Target, the bacterial sulfurtransferase-like protein YedF: MEKEKQSVVNITSDKMGRGDDDLGGILMQSFVNTLIKLDPIPSKIIFYNSAVTLCIESSPVVDSLKELENKGVELLICGTCADFFDIKDKIGAGTISNMYTILETLNSADRVITP

Starting antibody Fv: VH: QVQLLQSGAELVRPGSSVKISCKASGYTSPFLVIHWVKQRPGQGLEWIGQIFIEKGHIHYNGNFRDKATLTADKSSSTAYMHLSSLTSEDSAVYFCARLHPDIRVFDYWGQGTLVTVSA VL: DIQMTQSPASLSVSVGETVTITCRASENIHKNLIWYQQKQGKSPQLLVYAASILADGVPSRFSGSGSGTQYSLKINSLQSEDFGSYYCQHDKTATWTFGAGTKLEIK

Here is the predicted structure of the unmutated complex.
Amino acid sequence: MEKEKQSVVNITSDKMGRGDDDLGGILMQSFVNTLIKLDPIPSKIIFYNSAVTLCIESSPVVDSLKELENKGVELLICGTCADFFDIKDKIGAGTISNMYTILETLNSADRVITP
Amino acid sequence: QVQLLQSGAELVRPGSSVKISCKASGYTSPFLVIHWVKQRPGQGLEWIGQIFIEKGHIHYNGNFRDKATLTADKSSSTAYMHLSSLTSEDSAVYFCARLHPDIRVFDYWGQGTLVTVSA
Amino acid sequence: DIQMTQSPASLSVSVGETVTITCRASENIHKNLIWYQQKQGKSPQLLVYAASILADGVPSRFSGSGSGTQYSLKINSLQSEDFGSYYCQHDKTATWTFGAGTKLEIK
């Protein structure tokens, strides 16, 4: 069988872009909420640094992340980052990962989208 | 290069408490997370909890929440585990281990501390 | 929490034999599977991470494999220094779970 192309979304912060932090937060919410509508939908989403806080129960995007997960999107949360931000007890969507798995995912992707 | 040195064996009575230390030395990352693992004689490994020494963030196995208290001294890179209300079920070797910050495996282990609870 | 079912619980084998130890997770752990070796009276030592990557210094007679919920550790041409206990572990959730262990005894 021909291998399907894989898009990976690499979310590196809880804010999209540099500049105004309030706007950056709004844009990140819009980005995550819009991912559901892509065709093809990304196969995996990576969260590291402050992006891990998007995955907590109280996050304004947690329902969208759950929907992505229900559609088969694998949500990878940097475990070391989760330790740093003390959010492991609060995770609402996604699973703990490590830098080896994250790098393997990025290195094998056909396309990487970094907001 | 990285070493984890644990405090010596303890012989204690039921109902008492004990405090075990784990000092990290050598070439250590600023991100130091120490895990604690219990092993009863002839039994397997049981995860107790973790402490991020720099920030003091702690996460417990629920089975140990009322038994173990984790603390740390950041300045000496030393983690401590206090075990309370000791019973014969607490007789075990207790290991500390460092979590590798990148691949998240226990790559360095202390030598273990034998705790014997005896009437 | 994710449960880890490890088998067999013990195994009597001779030097030179090939051994396979299995570990089953209660849900998909996406190759986030770790193997440790513990020799009698010693601390555990890392053997394999990411299901199949050998730790530094581990002999090539060891190999890990698997995906999803099913994982294996294989030891080809067993040596006398390989006896002891073997534990699988995952790190996919907020808590850490070890398999119950496999004790490898010399026949």

Binder residues carry H: or L: for the heavy or light chain and are numbered sequentially along each; target residues have no prefix. The heavy chain covers a helix bearing G79, T80, D83 and F84, plus the charged loop from D86 to D89. The light chain meets E74 and the stretch from T95 to T101. Structures and outcomes here are all predictions, with no measured affinities behind them. Each step mutates the reference, meaning the best design so far.

Step 1 changes F to Y at position H:52, H to Y at H:59 and P to K at H:101. Computed binding goes up, and this becomes the reference. The histidine at H:59 reached only D89, whereas the longer tyrosine hydrogen-bonds to D86 and the backbone of I87 and K88, and lies against K88 and D89. H:Y52 adds D83 to its F84 contact, and H:K101 keeps the backbone bond to T80. H:Y59 looks like the main gain, though it is not tested alone.

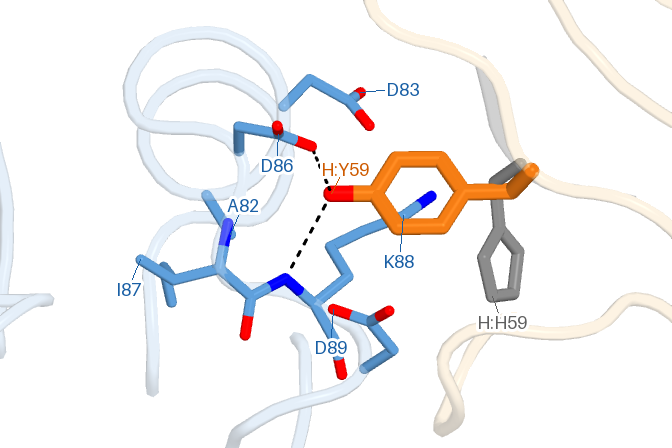
H to Y at H:59 near D86, I87, K88 and D89, with the old side chain gray, the new one orange and target residues blue. Dashes in these pictures mark polar contacts in a single prediction; the description keeps to bonds found in a majority of the models.

Step 2 tries Q to D at position H:50, D to Y at H:102, R to S at H:104 and T to I at L:93. It scores far below the reference, with no reliable placement on the target. Serine cannot reproduce the salt bridge from H:R104 to D83, and H:D50 puts an acid where glutamine hydrogen-bonded to that same aspartate. Either could hurt.

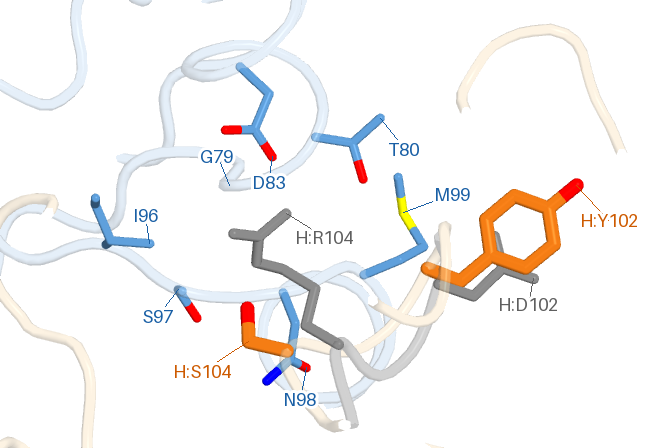
R to S at H:104 and D to Y at H:102, beside G79, T80, D83 and M99.

Step 3 combines K to G at position H:55, D to E at H:102, R to V at H:104 and K to D at L:92. The set is predicted to be severely damaging, and the binding geometry becomes uncertain. The likely costs are the arginine's polar contacts and the packing of H:K55 against F84 and L:K92 against T95.

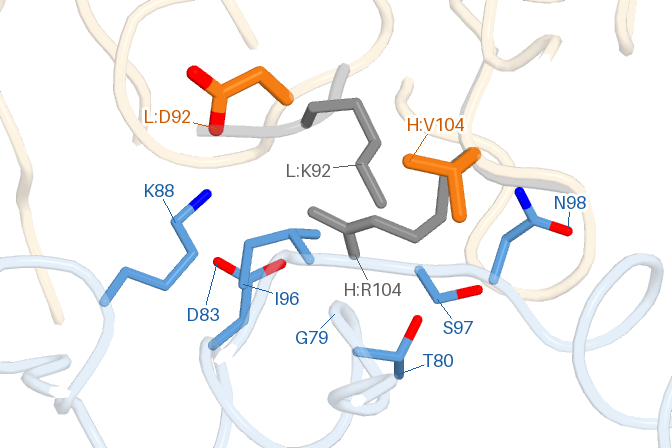
R to V at H:104 and K to D at L:92, overlaid on the reference pose near D83, I96 and N98.

In step 4, H goes to Y at position H:57 and R to Q at H:104. The modelled interaction gets weaker. H:Y57 still touches D86 but lacks the histidine's bond to the D83 backbone. H:Q104 keeps contact with G79, T80 and N98 but loses the salt bridge and the G79 hydrogen bond. Leaving D83 with fewer polar partners may explain the drop.

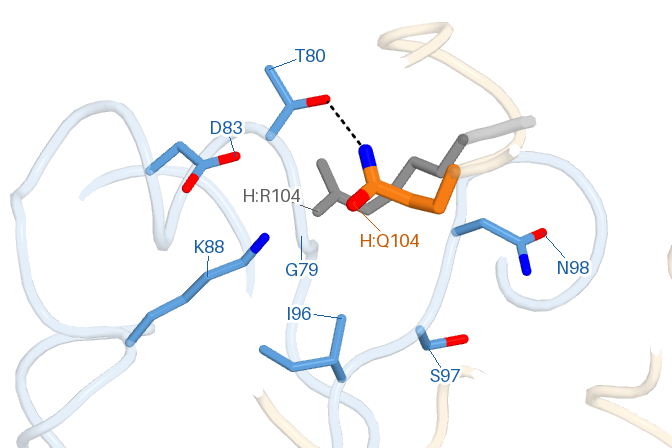
R to Q at H:104 among G79, T80, D83 and N98.

Step 5 brings F to Y at position H:31, H to M at H:57, Y to I at H:59 and A to L at L:94. Computed binding goes down. H:Y31 gains a hydrogen bond to D83, but H:M57 loses one, H:I59 only grazes K88, and H:Q50 no longer bonds to D83 or K88. Greasy side chains seem a poor match for this charged patch.

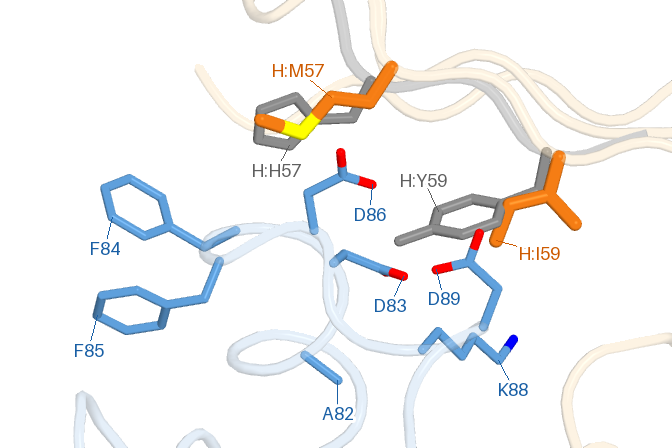
Y to I at H:59 and H to M at H:57, facing D83, D86, K88 and D89.

Step 6 makes K to G at position H:55, A to S at L:50 and I to L at L:53. By the model, this variant is much less likely to bind. Glycine gives up F84, and nearby H:Y52 and H:H57 lose their D83 contacts, perhaps because the loop loosens. At Y100, leucine still packs, while serine makes only a glancing contact.

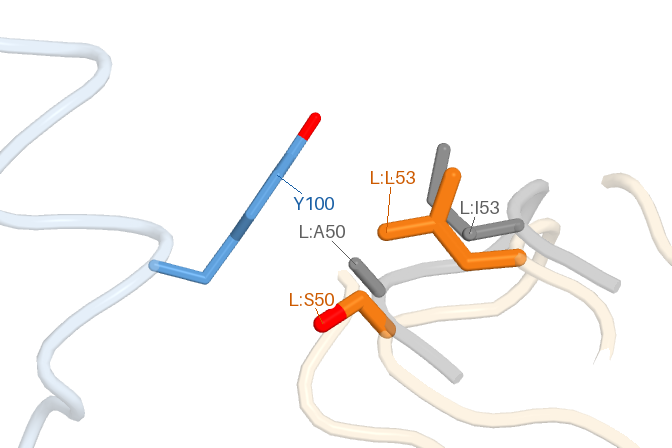
A to S at L:50 and I to L at L:53, next to Y100.

Step 7 changes F to H at position H:31, K to V at H:55 and Y to N at H:59. It scores far below the reference and yields no trustworthy complex. Asparagine is probably too short to span D86 to D89 as tyrosine does, and packing against T80 and F84 may suffer too.

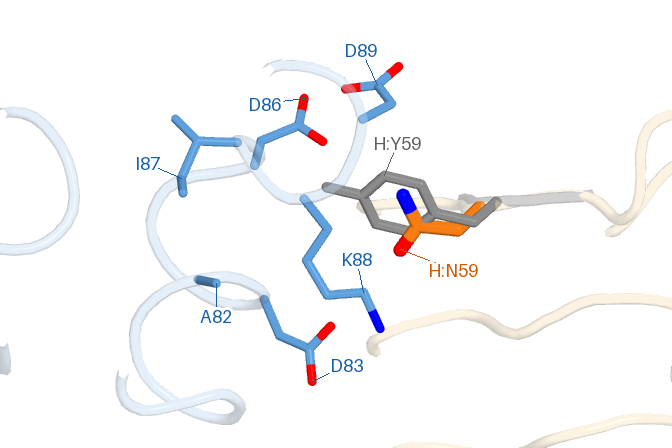
Y to N at H:59, overlaid on the reference pose near D86, K88 and D89.

Step 8 pairs F to Y at position H:31 with R to P at H:104. Computed binding falls sharply. H:Y31 again bonds to D83, but proline retains only the N98 contact. It cannot donate hydrogen bonds, and losing the arginine's links to G79, T80 and D83 plausibly outweighs the gain.

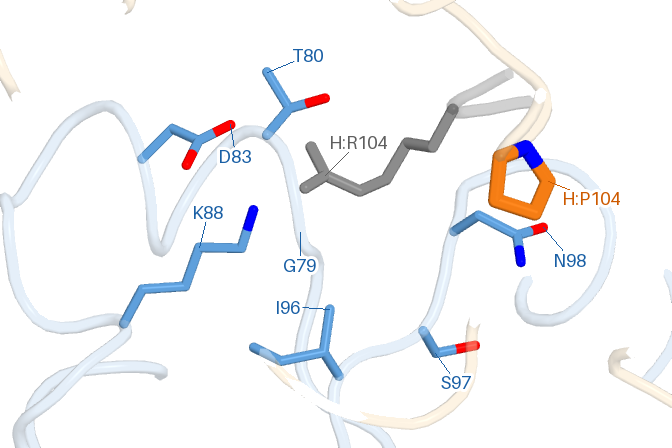
R to P at H:104 with G79, T80, D83 and N98.

Step 9 takes I to V at position L:53 and D to S at L:91. The pair is predicted to be advantageous and is carried forward. Valine stays against Y100, and framework residue L:Y49 joins it there. L:91 only brushes I96 before and after, while light-chain hydrogen bonds to E74 and N98 disappear. A better fit around Y100 is possible, but the contacts do not settle the cause.

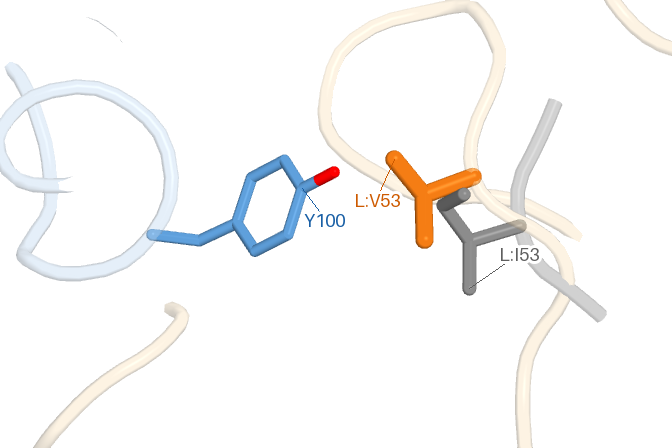
I to V at L:53 beside Y100.

Step 10 introduces H to I at position H:57, I to Y at H:103 and Y to M at L:49. These are predicted to be tolerated, scoring about level, so the reference stays. H:Y103 picks up Y100 as L:49 lets go, which may be an even trade. H:I57 keeps the D86 contact without the bond to the D83 backbone.

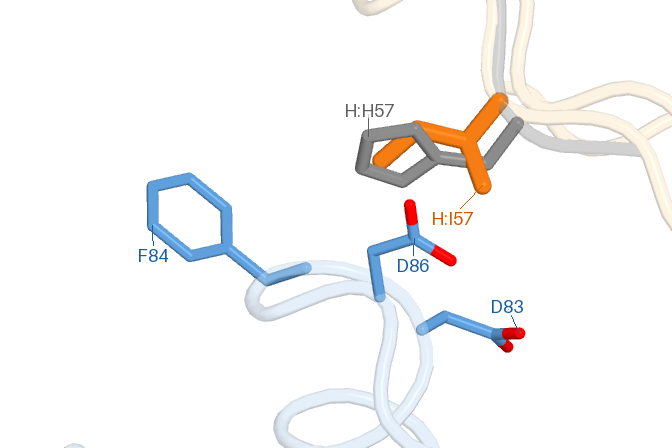
H to I at H:57 near D83, F84 and D86.

Step 11 tests F to W at position H:31, K to H at H:55, D to I at H:102 and Y to F at L:49. The modelled interaction gets much weaker, with no dependable pose. The original residues contacted T80, F84, M99 and Y100, respectively. H:D102 bonds through its backbone, so any role for its side chain may lie in shaping the loop.

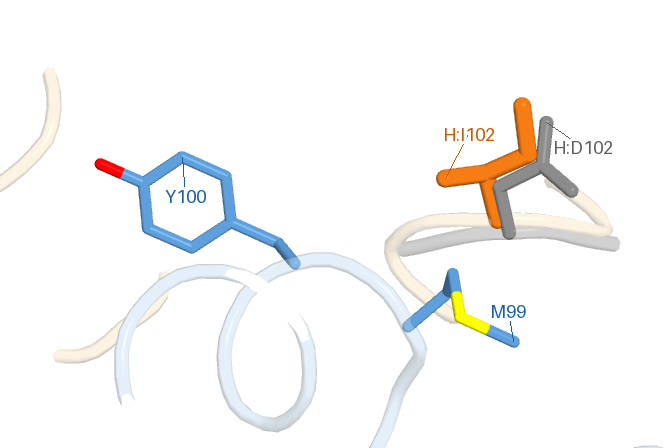
D to I at H:102 alongside M99 and Y100.

Step 12 has Y to D at position H:59, D to K at H:102, N to Y at L:32 and Y to G at L:49. Computed binding drops steeply, and the model cannot place the antibody with confidence. H:D59 would face the acidic D86 and D89, suggesting repulsion, and glycine removes a ring that rested against Y100.

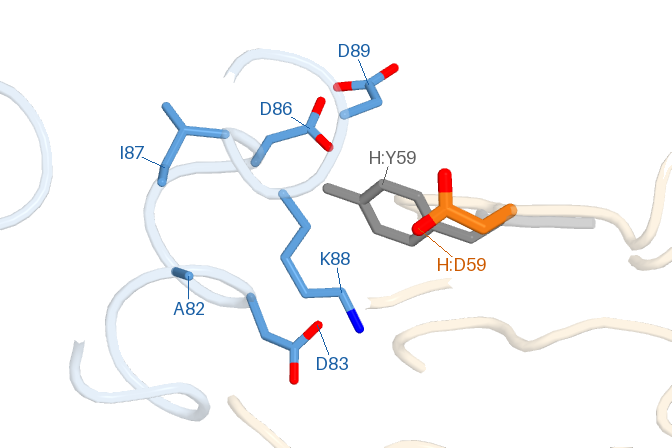
Y to D at H:59, overlaid on the reference pose by D86, K88 and D89.

Step 13 changes P to S at position H:30 and I to Q at H:103. It scores below the reference. H:30 has no lasting target contact either way, and H:103 merely loses a faint touch on Y100, so the contacts explain little.

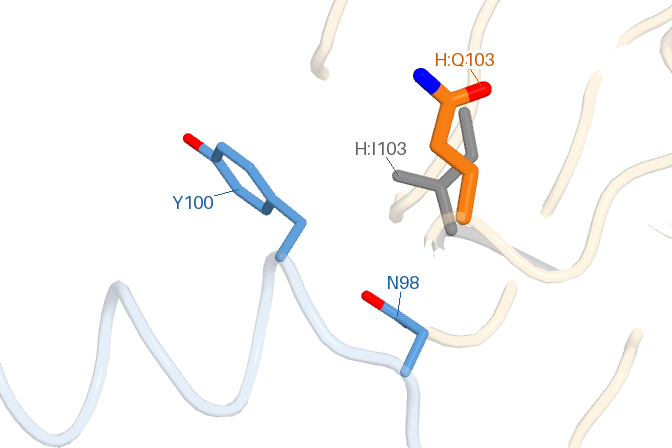
I to Q at H:103 near N98 and Y100.

Step 14 applies K to Q at position H:101, H to E at L:30 and V to K at L:53. The combination is predicted to be strongly damaging. The backbone bond to T80 and the packing against Y100 both survive. The clearest suspect is L:E30, which replaces packing against E74 and T95 with a negative charge beside E74.

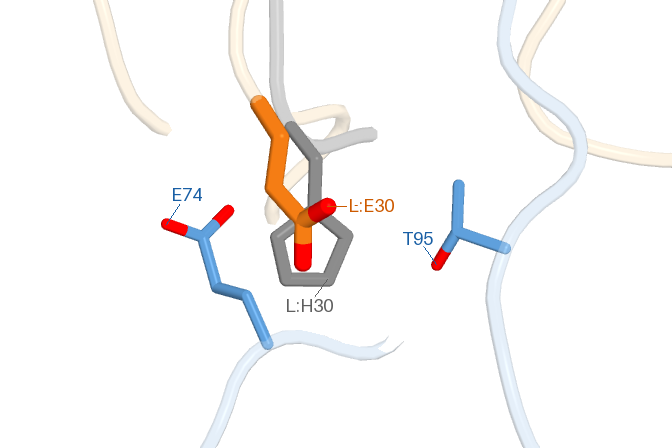
H to E at L:30 with E74 and T95.

Step 15 combines E to G at position H:54, I to Q at H:103, R to Q at H:104 and W to R at L:96. The modelled interaction gets stronger, giving a new reference. H:Q103 now lies against Y100 and bonds to its backbone. Neutral H:Q104, both a donor and an acceptor, bonds to D83 and K88, where arginine had put a positive charge near the lysine. H:54 stays out of contact, and L:R96 brings its own positive charge near K88. Both glutamines appeared in lower-scoring variants (steps 4 and 13) without these bonds, so their value seems to depend on context.

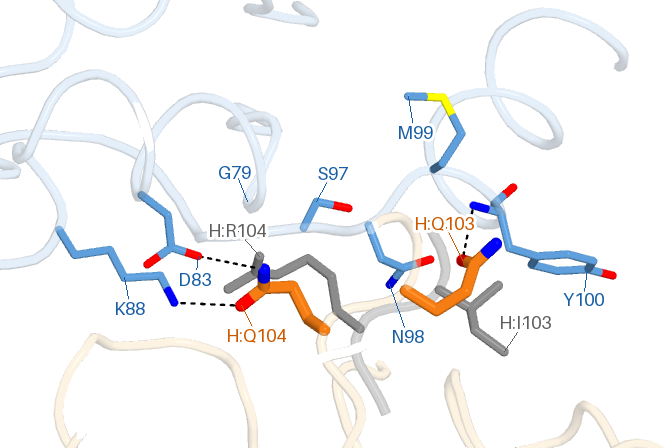
R to Q at H:104 and I to Q at H:103, with G79, D83, K88 and Y100.

The best design carries the mutations of steps 1, 9 and 15, has a confidently modelled interface and scores far above the start: VH: QVQLLQSGAELVRPGSSVKISCKASGYTSPFLVIHWVKQRPGQGLEWIGQIYIGKGHIYYNGNFRDKATLTADKSSSTAYMHLSSLTSEDSAVYFCARLHKDQQVFDYWGQGTLVTVSA VL: DIQMTQSPASLSVSVGETVTITCRASENIHKNLIWYQQKQGKSPQLLVYAASVLADGVPSRFSGSGSGTQYSLKINSLQSEDFGSYYCQHSKTATRTFGAGTKLEIK

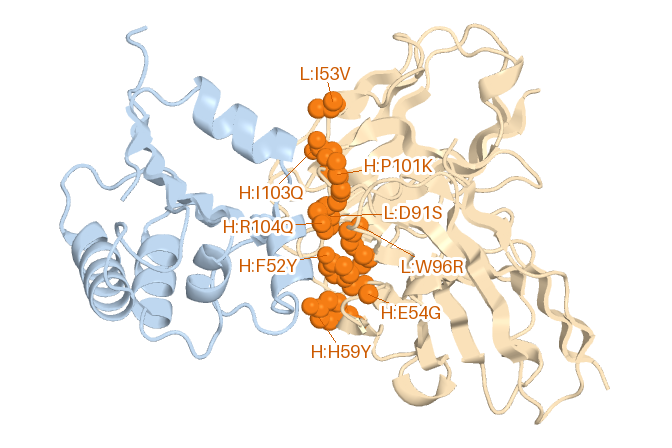
The final complex, with the target pale blue, the binder pale orange and side chains that differ from the start as orange spheres.

The predictions favor hydrogen-bonding partners for the charged patch of D83, D86 and K88: tyrosine at H:59, glutamine at H:50, and either arginine or, with suitable neighbors, glutamine at H:104. They also favor packing around the target's aromatics, with H:Y52 and H:K55 on F84, and L:Y49, L:V53 and H:Q103 on Y100. Backbone bonds from H:101, H:102 and L:92 to T80, M99 and I96 are present in both the starting and final designs.

The model disfavors acids facing E74, D83 or D86, serine, valine or proline at H:104, and every tested variant that replaces H:K55, H:Y59 or H:D102. These mutations all came in groups, so each single-position preference remains an inference.